# Mutating a minibinder against an N-acetyltransferase domain-containing protein

The target was an N-acetyltransferase domain-containing protein from Gammaproteobacteria, possibly just one domain of it: MAGLAPGPIDARRALTVIDAASAETAYDLHRQAMAPSAPGPWDETERRADFNQLLARVPSFLIEIDGAIAGYLQVLPRREVLHVVNIGLSATCRNRGHGTALMRWLQTQARSRDCGLHLKTYRGNRAALVFYQRCGFIESHRDARHRWLDWWP

The starting design was a 94-residue minibinder: MLLSAFTSRADDRDVTMEFTDPNGSDVVARLIVTDRSGREYRLDISYDGGRPQRLRGRRVDEDRIEFYDGSDEVLYIEELRDGRDIDYFFYRRR

Structure prediction before any mutation:
């Protein structure tokens, strides 16, 4: 199954590929998104190494809004789903409709591929859960640390 | 067909996973690494509280473990490693 391509999403939003020059910016966005919900102290050395390994294995993009870096997106094509590994917006860009617009675009990408969307969120991240449910995701199950959610066209 | 996905710690050698598959069945799966090098596995899987089926598993590459009932591959796992965590994606063979 074909992965996502970089470029315009709509008039205001676009994806650009994360490369060596932008990896540090992407890590900072990842830390901002994940550290508040992390169950323990954020070990910078370990977390940075883990994120760099993930960049090497998962198609990864910066999200630009009106020409400015506003977030990141990591999506791995699977056989029946696009697995959204990570999606995050900077605090200043959240709660302004951008997340909903991005998710609707992802749903269009999944629909065009005749597949679903699949993701997880930390069990304690209630804001993310509410957001995904409003976008039509349904929780399929939980593990010790996460809720897993699916969307099917 | 994707049955479900599950996150566990990468260093766990005996993991019990519970989920509901797309047909609505309650699944309990216990994945056990049976050798030191992480190449051989056992999967004990049961549906709706039924008798566990025991499958022998073999890693076929860095991201894939195949499970067999006799000589037939019936299920496989694809992996995504994320630091100390590993995501398992369970697929039924068609």
């Amino acid at each position: 199954m074909a992965g996502l391509a970089p470029g315009p999403i709509d008039a205001r939003r676009a994806l650009t590929v994360i490369d060596a020059a932008s990896a540090e910016t992407a890590y900072d966005l990842h830390r901002q998104a994940m550290a508040p919900s992390a169950p323990g102290p954020w070990d910078e050395t370990e977390r940075r190494a883990d994120f760099n390994q993930l960049l090497a294995r998962v198609p990864s993009f910066l999200i630009e809004i009106d020409g400015a870096i506003a977030g990141y997106l990591q999506v791995l094509p699977r056989r029946e789903v696009l697995h959204v590994v990570n999606i995050g917006l900077s605090a200043t860009c959240r709660n302004r409709g951008h997340g909903t617009a991005l998710m609707r675009w992802l749903q269009t990408q999944a629909r065009s591929r005749d597949c679903g969307l699949h993701l997880k969120t930390y069990r304690g991240n209630r804001a993310a859960l509410v957001f995904y449910q409003r976008c039509g995701f349904i929780e399929s199950h939980r593990d010790a640390r996460h809720r897993w959610l699916d969307w099917w066209p | 067909m994707l049955l479900s996905a599950f996150t566990s710690r990468a260093d766990d050698r005996d993991v019990t996973m519970e989920f509901t598959d797309p047909n609505g069945s309650d699944v309990v799966a216990r994945l056990i690494v049976t050798d030191r090098s992480g190449r051989e596995y056992r999967l004990d899987i049961s549906y709706d509280g039924g008798r566990p089926q025991r499958l022998r598993g073999r890693r076929v590459d860095e991201d894939r473990i195949e499970f067999y009932d006799g000589s037939d591959e019936v299920l496989y796992i694809e992996e995504l490693r994320d630091g100390r965590d590993i995501d398992y994606f369970f697929y039924r063979r068609r």

The site combined hydrophobic side chains, including target L54, V85 and W148, with many basic ones, including R57, R78, R79, K120 and R145. The binder met it mainly through strands 1, 7 and 8 and nearby loops. All structures and changes in binding described here came from computation, and none was measured.

Each candidate was made from the best design so far, called the baseline, and compared with it.

## R94L

Binder R94, the last residue of the chain, had no steady contact with the target. Leucine was predicted to leave binding about the same, so the baseline stayed. L94 also found no lasting partner, which probably explains the tolerance, although binder D63 lost its salt bridge to target R57.

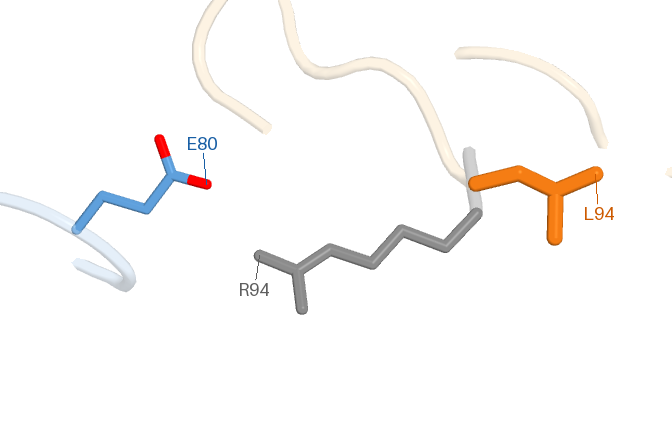
R94L near target E80, with the old side chain gray, the new one orange and the target's residues blue. Here and below, any dashes link polar atoms that lie close in one sampled model; the text counts only contacts that most of the models share.

## Y91K

On strand 8, binder Y91 only grazed target R78 and R79. The mutation to lysine was predicted to weaken binding and was dropped. The candidate could not be placed reliably on the target, but a positive charge beside two arginines was a plausible liability.

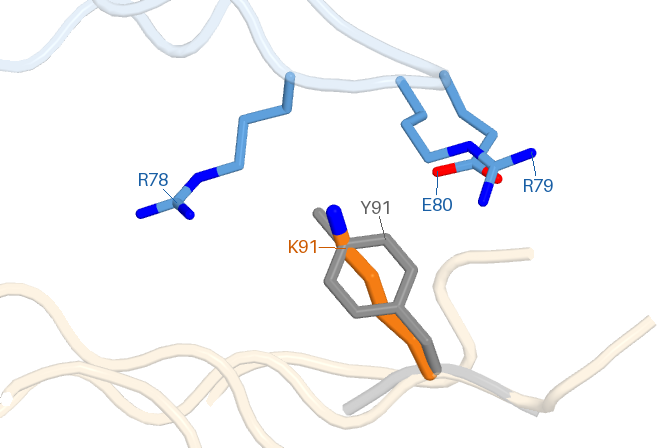
Y91K with target R78, R79 and E80.

## E62Q

Binder E62, in a loop, formed a salt bridge with target R57. With glutamine, predicted binding was essentially unchanged, and the baseline kept E62. Q62 hydrogen-bonded to the same arginine, suggesting that a neutral polar contact could stand in for the charge pair.

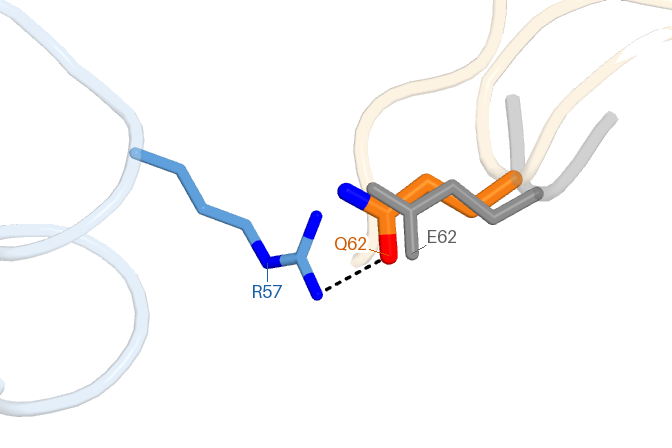
E62Q beside target R57.

## E79S

Binder E79, on strand 7, made only marginal contact with target R78. Serine was predicted to strengthen binding, and this candidate became the baseline. S79 lightly brushed target R57 and R78, while its binder neighbour E78 gained packing against R78. The smaller side chain may have helped indirectly, by letting the strand settle against the target.

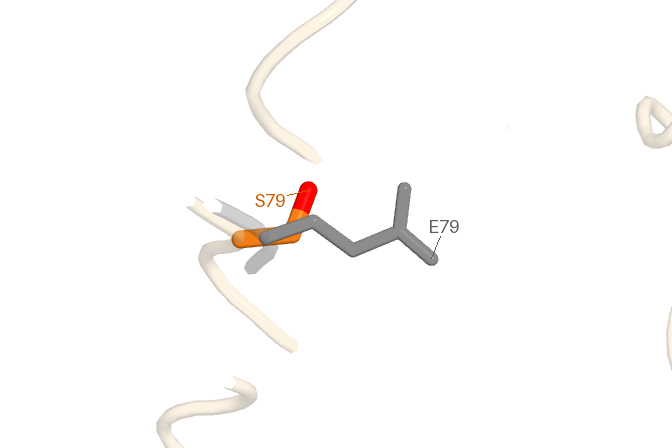
E79S, with no target residue close enough to be drawn.

## F89Y

Binder F89, on strand 8, rested against target R78, H83, H118 and W148. Predicted binding weakened with tyrosine, which was not kept. Y89 still lay against R78 and H83 and added a hydrogen bond to H83, but lost H118 and W148. Binder E62 also lost packing against target R57. The hydroxyl may have shifted the ring, costing more than its hydrogen bond returned.

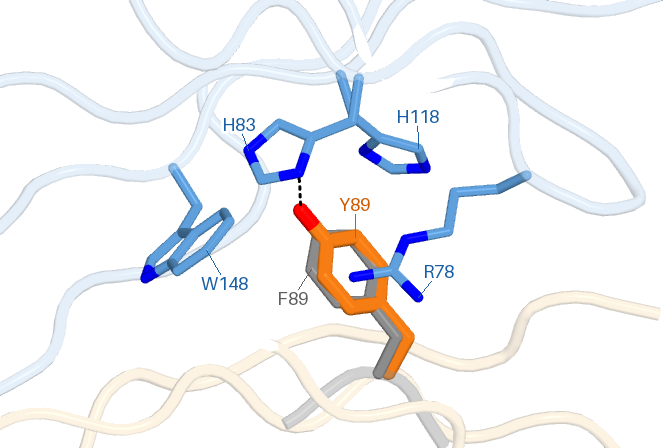
F89Y among target R78, H83, H118 and W148.

## E62F

In the baseline, binder E62 both lay against target R57 and paired with its charge. Phenylalanine was predicted to weaken binding, so E62 remained. F62 preserved only the packing. Together with the tolerated glutamine, this suggested that R57 favored a polar partner.

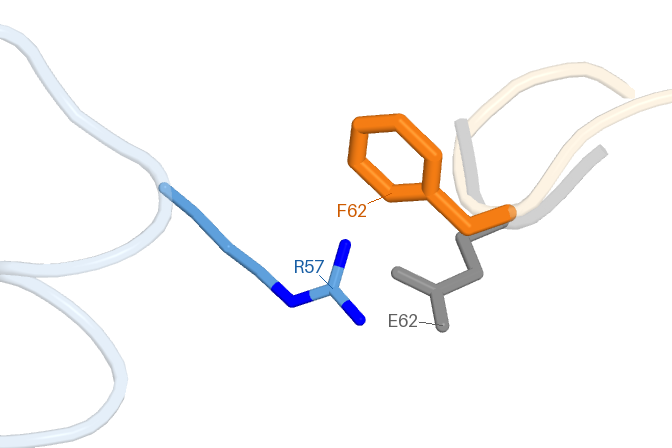
E62F beside target R57.

## D63V and R64E

Binder loop residue D63 formed a salt bridge with target R57, while binder R64, on strand 6, sat near the like-charged target R79. Mutating both was predicted to weaken binding greatly, and the baseline stood. No reliable bound arrangement emerged. Losing the D63 salt bridge may have outweighed any relief of repulsion, but the two mutations' effects could not be separated.

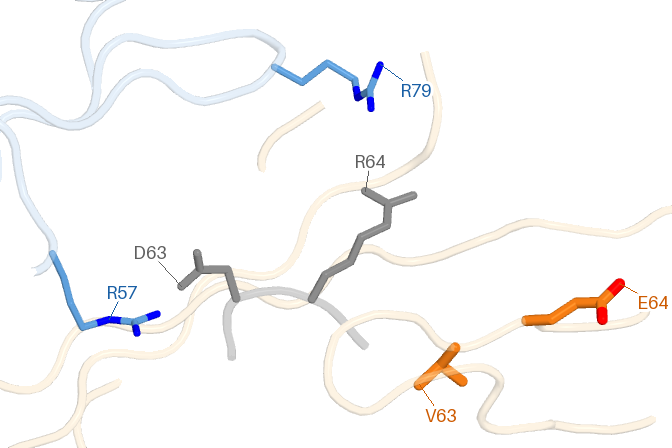
D63V and R64E laid onto the earlier design's pose, with target R57 and R79.

## F89M

This candidate placed methionine where the ring of binder F89 touched target R78, H83, H118 and W148. It was predicted to strengthen binding and became the baseline, carrying E79S with it.

M89 kept those contacts except W148. Binder D63 gained a salt bridge to target R78, and binder E73 gained one to target R79. Binder E78 exchanged its salt bridge with R78 for a hydrogen bond to the R79 backbone. Hydrogen bonds from binder L2 to target E80 and from binder Y76 to R79 disappeared. A flexible hydrophobic side chain may have allowed a better overall fit than either aromatic ring.

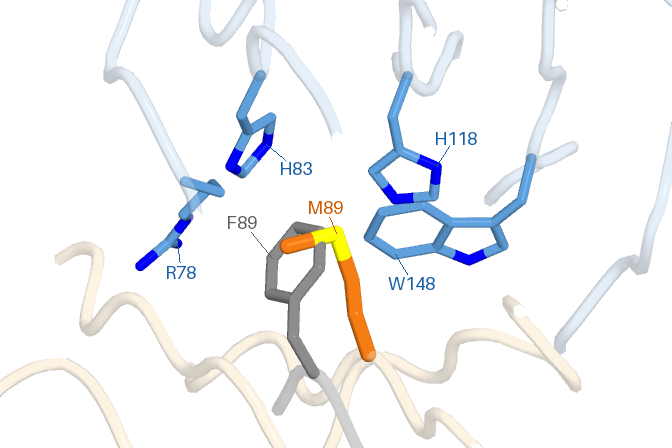
F89M among target R78, H83, H118 and W148.

## A5I

On strand 1, the methyl group of binder A5 sat against target W148. Isoleucine brought a large predicted weakening of binding and was discarded. I5 touched target H118 instead, and nearby binder T7 lost its backbone hydrogen bond to target D143 and its packing against H146. Binder D63 lost its salt bridge to target R78, although binder D82 gained one to target K120. The branched side chain probably displaced strand 1.

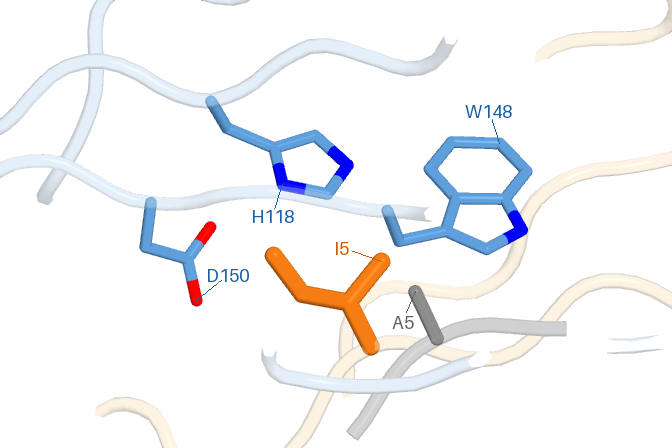
A5I with target H118, W148 and D150.

## M17V and D82Q

Binder M17, on strand 2, scarcely reached target H141. Binder D82, on strand 7, lay against target L54 and close to the negatively charged D50. Together the mutations were predicted to strengthen binding, and both joined the baseline. V17 had no steady target contact, while Q82 kept the L54 packing without the charge. Binder L80 lost contact with target V58 and H83. Relief of repulsion was a plausible reason for the gain, but neither mutation was tried alone.

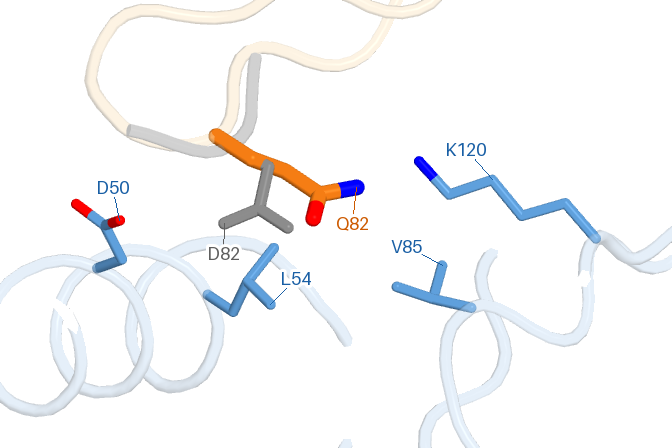
D82Q with target D50, L54, V85 and K120.

## A5D

Binder A5, still resting on target W148, was changed to aspartate. Binding was predicted to weaken sharply, so alanine stayed. D5 retained W148 and made hydrogen bonds to target H118 and, through the backbone, H141, while binder Y76 lost one to target E80. These contacts did not readily explain so large a loss. Given the isoleucine result, space was probably tight, and stripping water from a carboxylate may have added a cost.

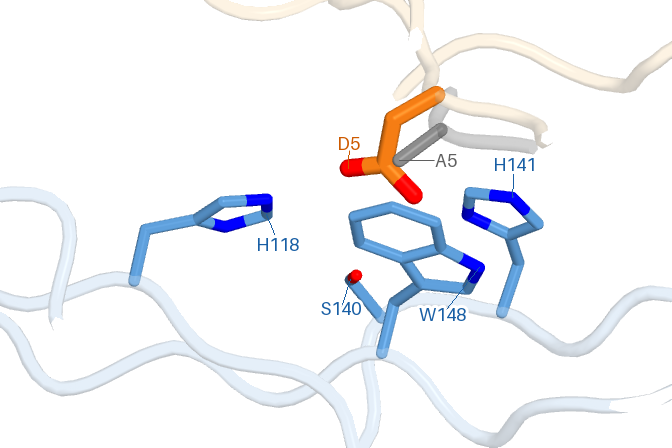
A5D with target H118, S140, H141 and W148.

## E66M

From strand 6, binder E66 formed a salt bridge with target R79. Methionine was predicted to weaken binding substantially and was rejected. M66 had no stable target partner, and the salt bridges from binder E73 to target R79 and binder D63 to target R78 also disappeared. New contacts by binder L2 and L80 apparently did not compensate. E66 may have supported a wider network of charge pairs.

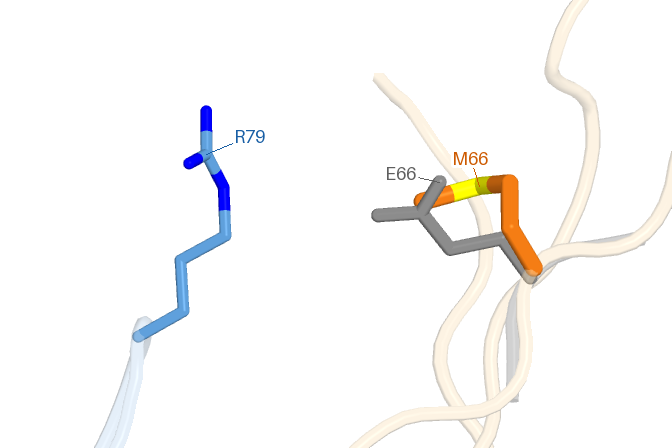
E66M beside target R79.

## E73P

Binder E73, on strand 7, also paired with target R79. Proline weakened predicted binding, leaving the baseline in place. P73 made no lasting target contact, binder R64 lost contact with R79, and binder D63 lost its bridge to target R78, although binder L2 gained contacts. The missing charge was a likely cause, and proline may also have disturbed the strand.

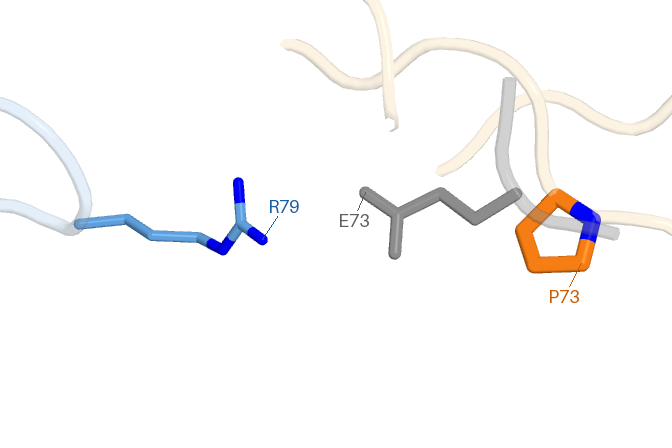
E73P beside target R79.

## E62Q and G83K

Binder E62 had packing and a salt bridge with target R57, and binder G83, in another loop, made a backbone hydrogen bond to target Q53. The paired mutations were predicted to weaken binding and were not carried forward. Q62 kept the packing and hydrogen-bonded to R57, whereas K83 lost the backbone bond and only skimmed target A49, D50 and Q53. Because E62Q alone had been neutral, G83K was the likelier cause, though that comparison used an earlier baseline.

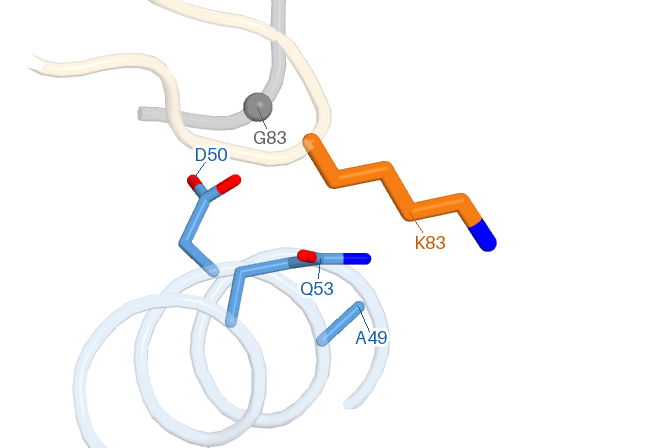
G83K with target A49, D50 and Q53.

## E73L

Leucine replaced binder E73, a salt-bridge partner of target R79. The prediction was much weaker binding, and E73 was retained. L73 found no steady contact. Binder D63 and E66 lost their bridges to target R78 and R79, respectively, and binder Y76 lost its hydrogen bond to target E80, while binder L2 and L80 gained contacts. Since leucine generally suits strands, loss of the carboxylate best explained both results at this position.

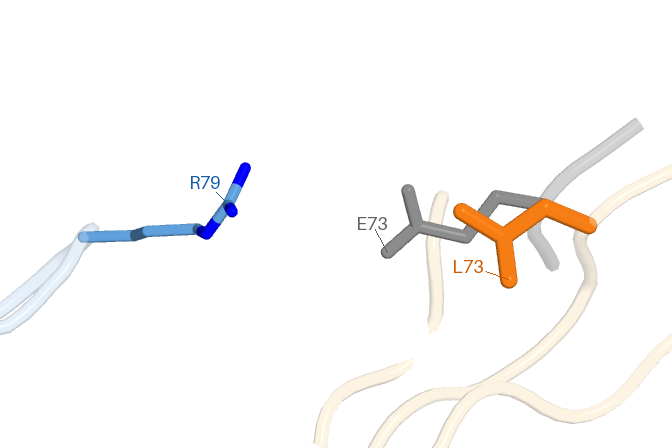
E73L beside target R79.

## The final design and what the target favored

The best design carried M17V, E79S, D82Q and F89M. Its interface was modelled with confidence, and it was predicted to bind far more strongly than the start: MLLSAFTSRADDRDVTVEFTDPNGSDVVARLIVTDRSGREYRLDISYDGGRPQRLRGRRVDEDRIEFYDGSDEVLYIESLRQGRDIDYMFYRRR

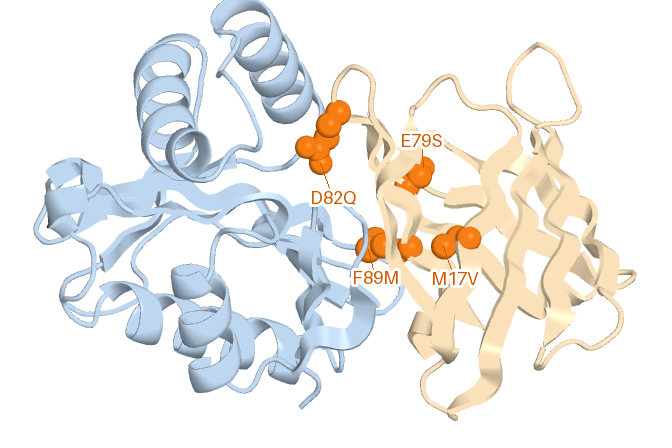
The final complex, with the target pale blue, the binder pale orange and the mutated side chains as orange spheres.

The predictions favored acidic binder residues facing the target's basic ones, especially E66 and E73 at R79. Binder D63 paired with target R57 and R78, while position 62 suited glutamate or glutamine. Binder D85 and D87 paired with target R145 and K120, and binder L80 covered target L54 and V85, though these positions were never varied.

Elsewhere on the binder, the predictions preferred a small alanine at 5 against target W148, serine over glutamate at 79, and flexible methionine at 89 against target R78 and H118. More tentatively, they favored a neutral side chain at 82 near target D50 and glycine at 83. They argued against bulk or negative charge at 5, phenylalanine at 62, tyrosine at 89, lysine at 91, and nonpolar replacements for the glutamates around target R79.